The target is a winged helix-turn-helix transcriptional regulator from Nitrospirota.

Target sequence: MIRSIGKRIELLRVIAHPIRMRILHELLRSHQCVNDIVDFLEISQSNVSQHLALLRQAGAVDFLSDGRTKWYYVIDPIIPDIIEVLRRDYYEDLPAPSLPQRKKQEKSTAALRG

Starting minibinder sequence: GLDEMIGIVERALRRSRNRAERFFLRWLLRELRKARARPTPEAVRRVADKTRAIAQNWTWQPSANSRATGRALLAVLNQ

Here is the predicted structure of the unmutated complex.
Amino acid sequence: MIRSIGKRIELLRVIAHPIRMRILHELLRSHQCVNDIVDFLEISQSNVSQHLALLRQAGAVDFLSDGRTKWYYVIDPIIPDIIEVLRRDYYEDLPAPSLPQRKKQEKSTAALRG
Amino acid sequence: GLDEMIGIVERALRRSRNRAERFFLRWLLRELRKARARPTPEAVRRVADKTRAIAQNWTWQPSANSRATGRALLAVLNQ
């Protein structure tokens, strides 16, 4: 679990890409083969494979294979944490310590101000 | 041990209806059985490392069968 800060920075650089973040999000919902990911992303199989190779090289994902099909899965536990943080609505919940005021709540009126 | 993990995977496979879940379970079962048949220290370590990685991932999955299986495998691995 404890990794060098340099490895963490490189992982962050690799995942800071809209397509690679979408791949990771889908892989957290289920394990997927390349064709499933291609169908979702509407980009070429070779582009998907290149993104998956970058994610694997950075240690974010791995795969299992039966010799024909590769099934990818997320392996670094920081990935689900990052995606959870990116999904939070900070305009609605104000979790930052410098934002007084406010409340940890899901209100429709807060969404109107959002 | 290996026998405990094989039992966990076999039970999960009997309950599974998900194509990807079944692929991972069959793959794990094959690798665990191979390591049981020839339990060199390296073979046991390799399959344990792979099982841990998959089991940890499975605790994040939406399927209750995957989550329960992942937790059970991790419990054995952490003994």

All structures and changes in binding described here were computed, not measured.

## Candidate 1: F24H

F24H replaced a phenylalanine on the binder's second helix that lay against target Leu64, Trp71 and Tyr73. According to the model, it likely diminished binding severely. Histidine kept those neighbours and added target His31, but its polar ring probably suited this hydrophobic strand surface poorly. The starting design remained the parent sequence.

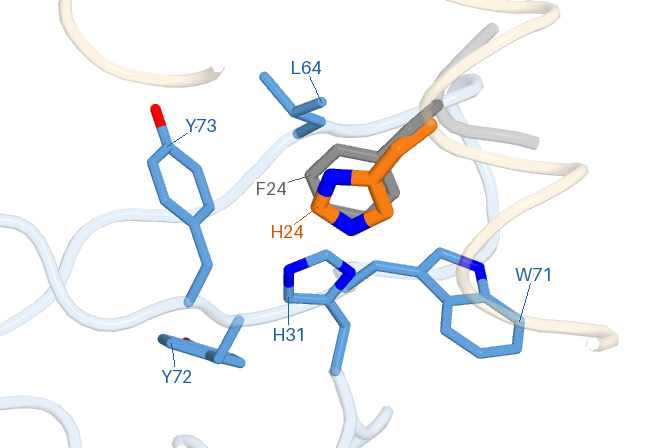
F24H, with the old side chain gray, the new one orange, and target residues including His31, Leu64, Trp71 and Tyr73 blue. These views use one predicted model apiece and draw its polar contacts as dashes; the text counts only contacts that most of the models share.

## Candidate 2: A53W/W60Y

A53W/W60Y altered the binder's third helix, where Ala53 grazed target Tyr73 and Trp60 covered target Val74, Ile75, Pro77 and Pro80. Judged against the parent sequence, the predicted hold was far looser. Trp53 reached target Ile75, Tyr60 kept only Pro80, and the binder shifted, breaking its Lys50 salt bridge to target Asp62. Either mutation could have been responsible.

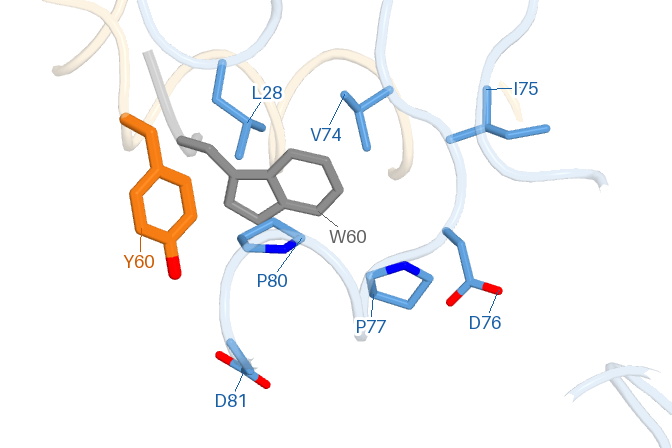
W60Y beside target Val74, Ile75, Pro77 and Pro80.

## Candidate 3: Q61M

Q61M changed a binder loop residue that only brushed the target from Leu27 to His31. In essence, it pushed predicted binding upward. Methionine settled against target Leu28, Ser30 and His31, probably because a flexible, nonpolar chain is easier to bury there than an amide. Q61M entered the parent sequence.

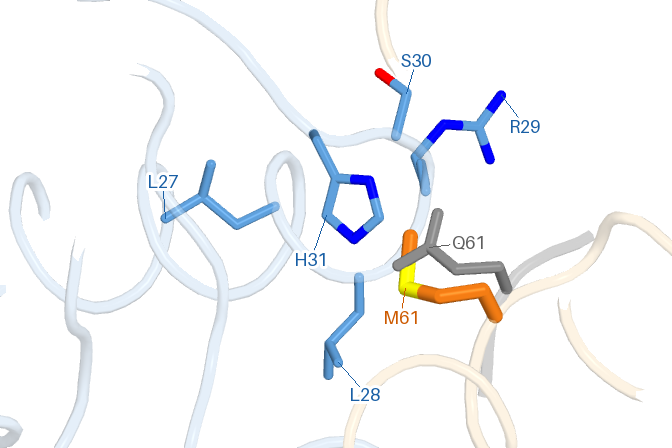
Q61M beside the target segment from Leu27 to His31.

## Candidate 4: I54V

I54V shortened a third-helix side chain resting on target Leu64 and Tyr73. With this mutation in the binder, modelled binding stayed about level. Valine reached both residues, suggesting that isoleucine's extra carbon contributed little. The parent sequence kept Ile54.

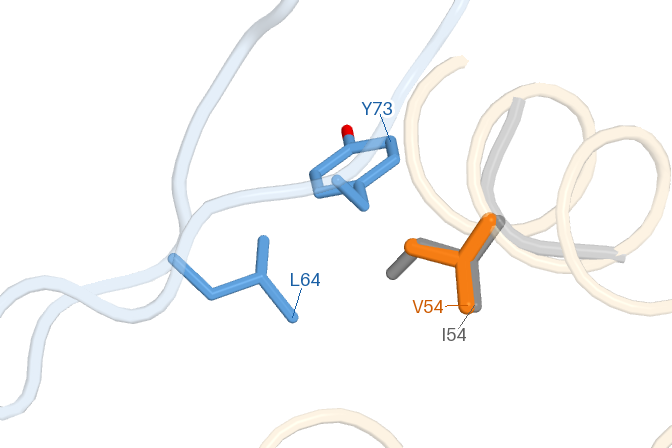
I54V with target Leu64 and Tyr73.

## Candidate 5: W60V

W60V removed the binder's indole ring from target Val74, Ile75, Asp76, Pro77 and Pro80. The model indicated that this likely weakened binding. Valine touched only Pro80, so hydrophobic character apparently could not substitute for the breadth of tryptophan, which was retained.

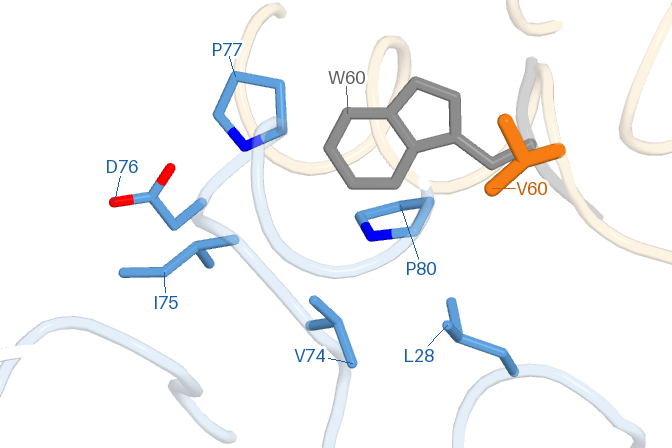
W60V near target Val74, Ile75, Asp76, Pro77 and Pro80.

## Candidate 6: N57V

N57V replaced a third-helix asparagine that leaned on target Tyr73 and hydrogen-bonded to target His31 and the Val74 backbone. Relative to the parent sequence, the computed grip was much weaker. The variant could not be placed reliably, leaving its contacts unknown, though a valine side chain could have made neither hydrogen bond.

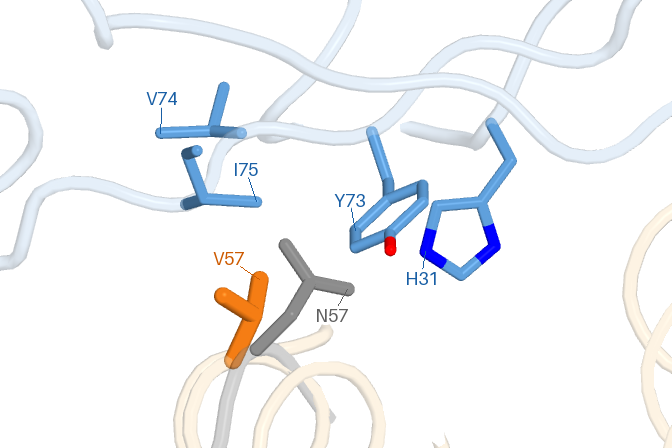
N57V laid onto the earlier design's pose, near target His31, Tyr73 and Val74.

## Candidate 7: W27V

W27V cut down a second-helix tryptophan lying on target Leu64. Put simply, it drove predicted binding sharply downward. Valine still touched Leu64, so the contacts alone did not explain the loss, although the larger ring may have buried more surface.

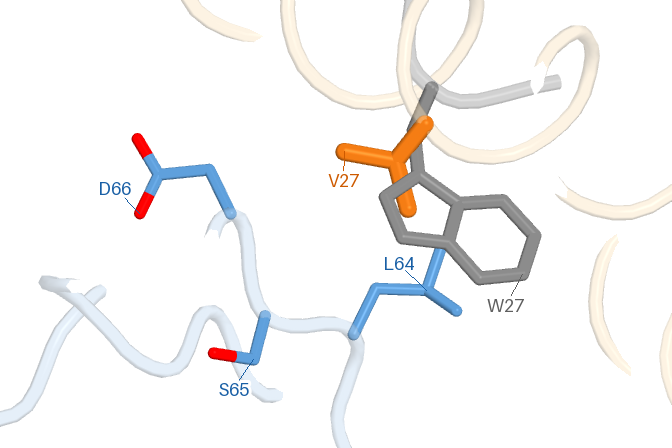
W27V beside target Leu64, Ser65 and Asp66.

## Candidate 8: F24L

F24L substituted the binder ring that now met target His31, Leu64, Trp71 and Tyr73. Once it was made, modelled binding fell steeply. Leucine kept His31 and Leu64 but lost Trp71 and Tyr73, and binder Trp58 no longer rested on His31. Together with F24H, this suggested that the position needed a side chain both aromatic and nonpolar.

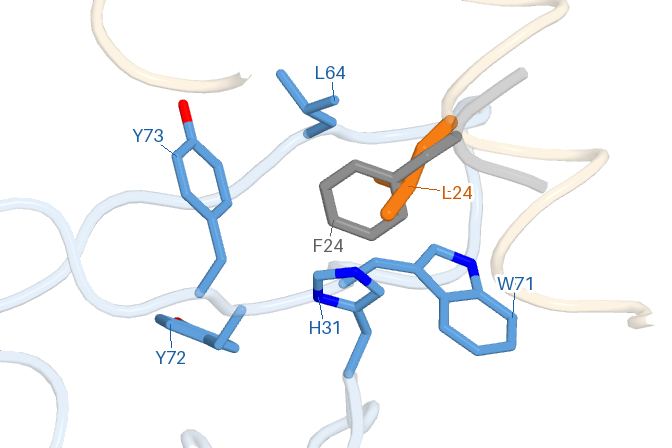
F24L among target His31, Leu64, Trp71 and Tyr73.

## Candidate 9: F23V/M61E

F23V/M61E changed second-helix Phe23, which spanned target Leu64, Ser65, Asp66 and Trp71, and loop Met61, which met target Leu28, Ser30 and His31. By the model's account, the pair likely reduced binding greatly. Val23 kept only Asp66 and Trp71, Glu61 traded its packing for a hydrogen bond to the His31 backbone, and the binder moved. Lost nonpolar contact at either site was a plausible cause.

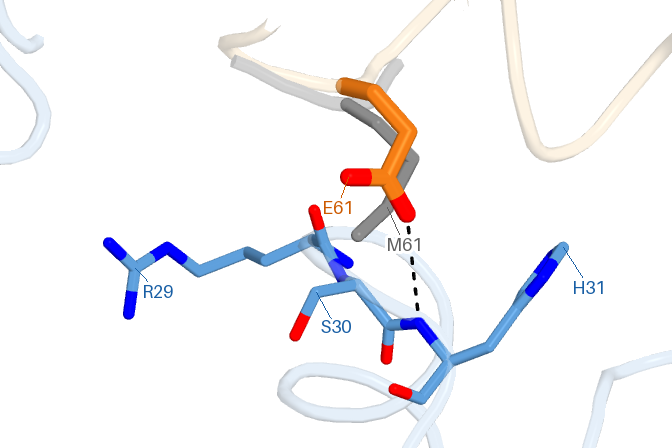
M61E near target Arg29, Ser30 and His31, with the old binder laid onto the new pose.

## Candidate 10: D3S/N57Y

D3S/N57Y replaced first-helix Asp3, which had no lasting target contact, and binder Asn57, which engaged target His31, Tyr73 and Val74. Compared with the parent sequence, the predicted hold was firmer. Tyr57 hydrogen-bonded to the target's Leu27 backbone and pressed against Leu28, Tyr73 and Val74, while binder Gln56 gained a hydrogen bond to the target's Ile75 backbone. Ser3 remained unengaged, making tyrosine's reach the likelier explanation, though neither mutation was tested alone. Both were carried forward.

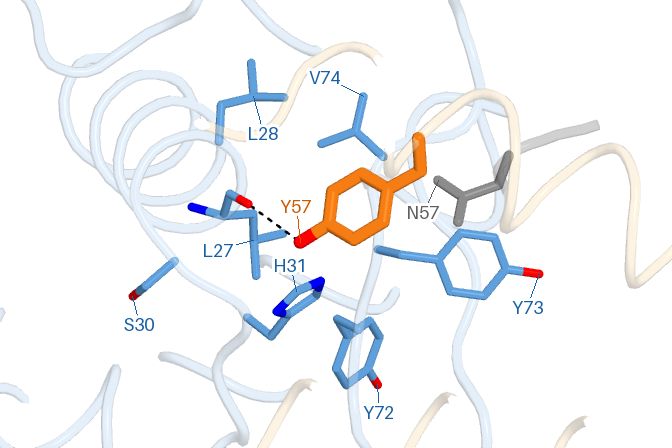
N57Y among target Leu27, Leu28, Tyr73 and Val74.

## Candidate 11: A20G

A20G removed a second-helix methyl group that sat against target His31 and Trp71. In short, it moved computed binding upward. Glycine scarcely met either residue. Binder Trp27 gained a hydrogen bond to the target's Ser65 backbone, while binder Lys50 left target Leu64 and the Gln56 bond disappeared. The helix may have seated more comfortably, but the contacts gave no clear explanation. A20G joined the parent sequence.

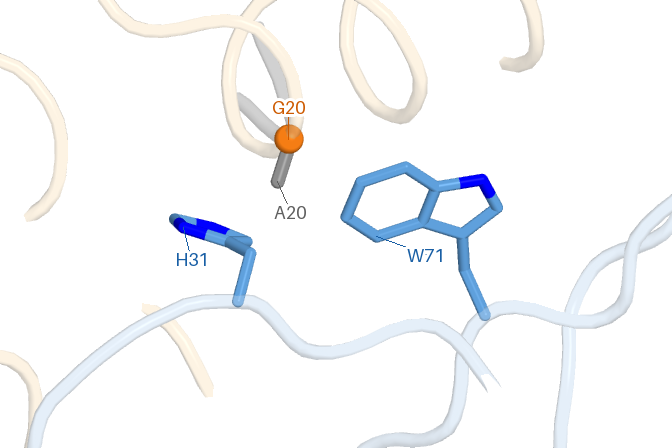
A20G beside target His31 and Trp71.

## Candidate 12: M61W

M61W enlarged the binder loop residue nestled against target Leu28, Ser30 and His31. With tryptophan in place, predicted binding went down. The ring only skimmed target Leu27, Leu28 and Ser30, and binder Trp27 lost its hydrogen bond. A rigid indole probably followed this surface less well than methionine.

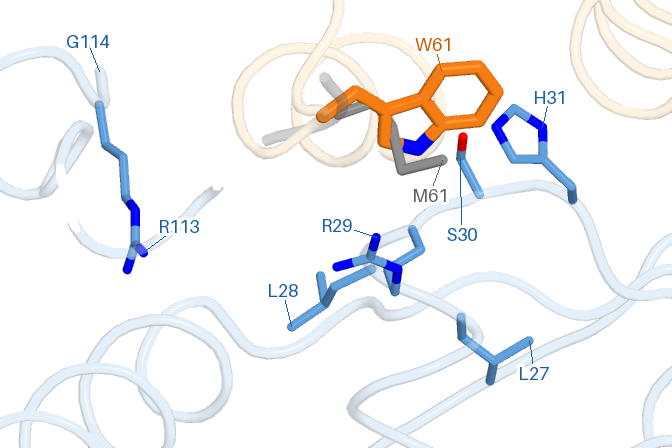
M61W near target Leu27, Leu28, Ser30 and His31.

## Candidate 13: G20F/W60Y

G20F/W60Y changed binder Gly20, just within reach of target His31 and Trp71, and binder Trp60, spread over target Leu28, Val74, Ile75, Pro77 and Pro80. The model suggested a large drop in binding. Phe20 contacted His31 and Trp71, but binder Arg19 lost Trp71 and its salt bridge to target Asp36. Tyr60 again held only Pro80. Crowding at one site and lost coverage at the other may both have contributed.

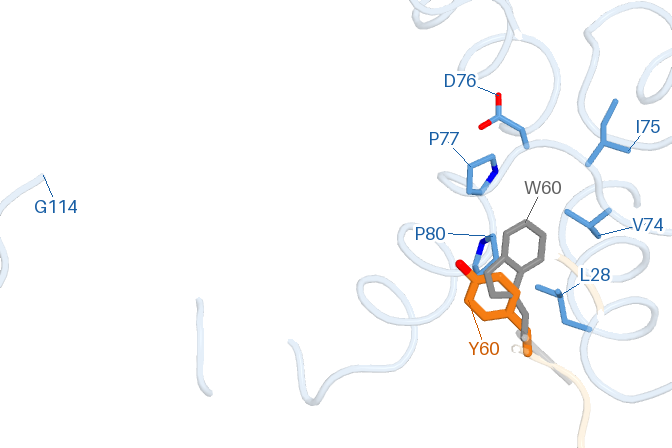
W60Y with target Leu28, Val74, Ile75, Pro77 and Pro80.

## Candidate 14: Y57W

Y57W exchanged the binder tyrosine that contacted target Leu27, Leu28, Tyr73 and Val74. Set against the parent sequence, the modelled hold was neither clearly firmer nor looser. Tryptophan preserved the hydrogen bond to the Leu27 backbone and lay against target His31, Tyr73 and Val74. Either hydrogen-bonding aromatic seemed to serve, and Tyr57 stayed.

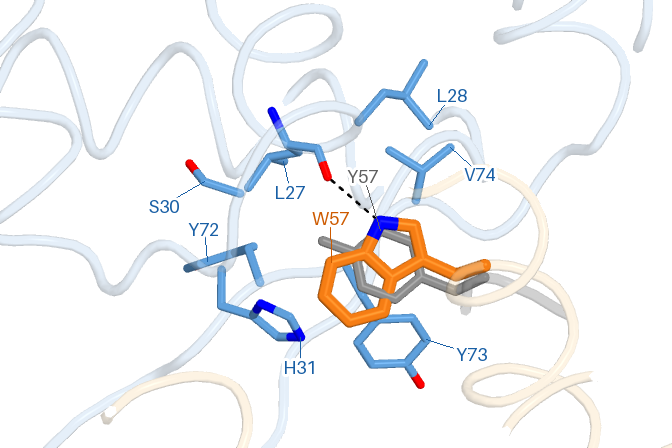
Y57W among target Leu27, His31, Tyr73 and Val74.

## Candidate 15: F23A

F23A stripped away the binder ring covering target Leu64, Ser65, Asp66 and Trp71. Basically, it sent predicted binding downward. Alanine reached only Trp71, and binder Ile54 lost touch with Leu64, probably leaving that hydrophobic patch less buried.

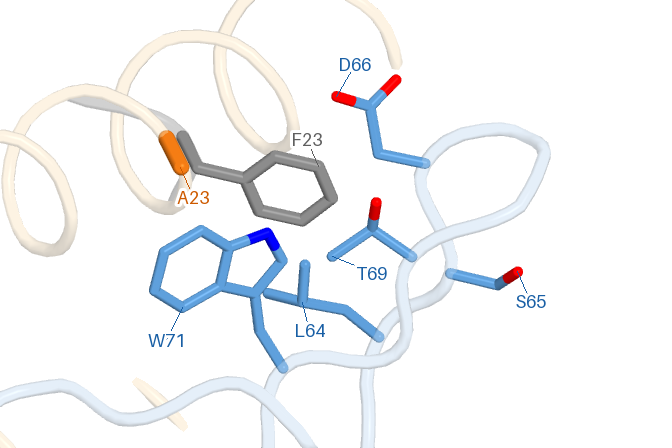
F23A beside target Leu64, Ser65, Asp66 and Trp71.

## Candidate 16: M61W/P62Y

M61W/P62Y altered the binder loop, where Met61 touched target Leu28, Ser30 and His31, and Pro62 touched target Arg29. When both were made, computed binding went far down. Yet Trp61 hydrogen-bonded to the target backbone from Leu27 to Arg29, and Tyr62 kept Arg29 while forming a main-chain hydrogen bond with Leu28. These contacts did not account for the result. Fitting two large rings without proline's rigidity may have been costly.

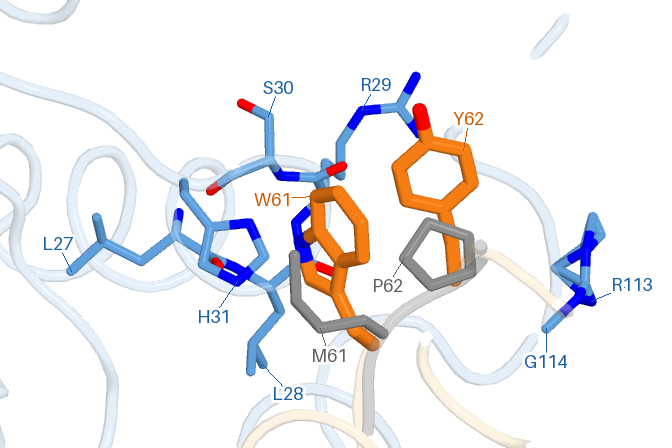
M61W/P62Y alongside the target segment from Leu27 to His31.

## Candidate 17: F23R

F23R introduced a charge where the binder's phenylalanine met target Leu64, Ser65, Asp66 and Trp71. Going by the model, it likely weakened binding drastically. Arginine retained only Trp71 and formed no salt bridge with Asp66. Alanine had lost the same contacts with a milder penalty, suggesting an added cost for a bulky, charged group here.

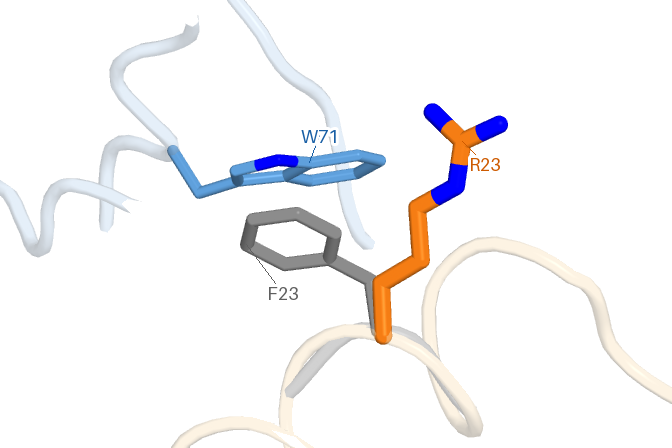
F23R beside target Trp71, with the old binder laid onto the new pose.

## Candidate 18: N78D

N78D changed a residue on the binder's fourth helix that made no persistent target contact. Next to the parent sequence, the predicted grip was much the same. Aspartate also stayed clear of the target, presumably leaving its charge little to act on. It was not kept.

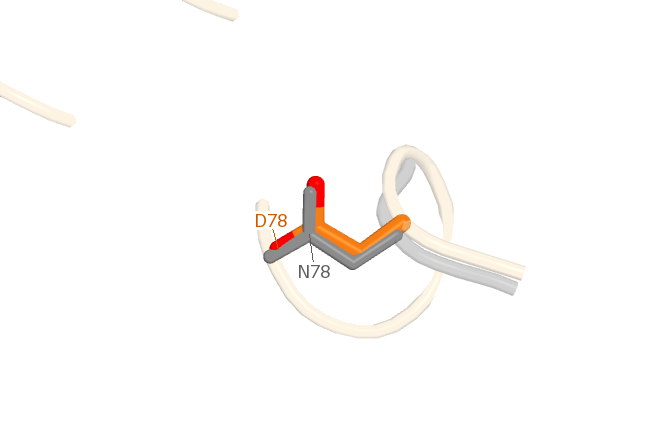
N78D, with no target residue close enough to be drawn.

## Candidate 19: R67M

R67M replaced another fourth-helix residue lacking a regular partner on the target. It moved modelled binding essentially nowhere. Methionine found no partner either, which probably explained the indifference, and the parent sequence stood.

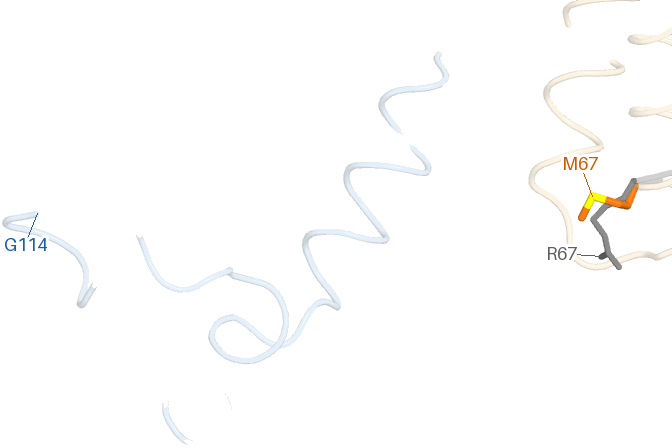
R67M with target Gly114.

## The final design

The best design was D3S/A20G/N57Y/Q61M. It was predicted to bind far better than the start, with a confidently modelled interface.

Final sequence: GLSEMIGIVERALRRSRNRGERFFLRWLLRELRKARARPTPEAVRRVADKTRAIAQYWTWMPSANSRATGRALLAVLNQ

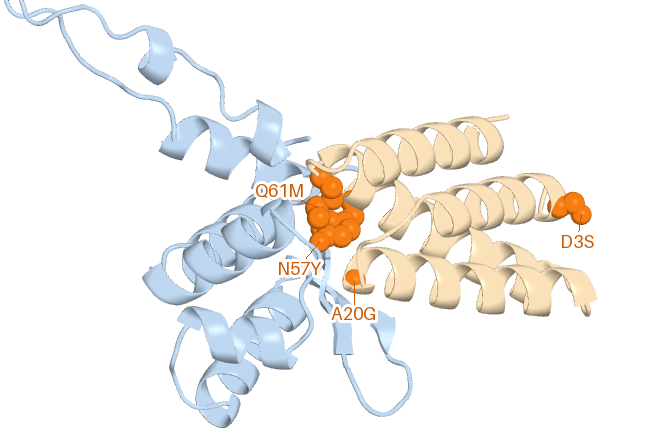
The final complex, with the target pale blue, the binder pale orange and side chains that differ from the start as orange spheres.

## What this target wants

The predictions favored broad aromatic coverage of the target's strands. On the binder's second helix, that meant Phe23 and Phe24 over target Leu64 and Trp71, with Phe24 extending to target Tyr73, and Trp27 on Leu64 and the Ser65 backbone. Smaller, polar or charged replacements were disfavored wherever tried among these three, whereas nearby position 20 did best with glycine.

On the third helix, they favored tryptophan at 60 to span target Val74, Ile75, Pro77 and Pro80, and tyrosine or tryptophan at 57 to combine packing with a hydrogen bond to the target's Leu27 backbone. Position 54 accepted isoleucine or valine. The following loop did best with flexible Met61 beside Pro62, and bulky rings there were better avoided, even when they added contacts.

Salt bridges from binder Arg19 and Lys50 to target Asp36 and Asp62, respectively, accompanied this packing but were never tested directly. Changing charges on the fourth helix, outside the interface, offered no predicted gain.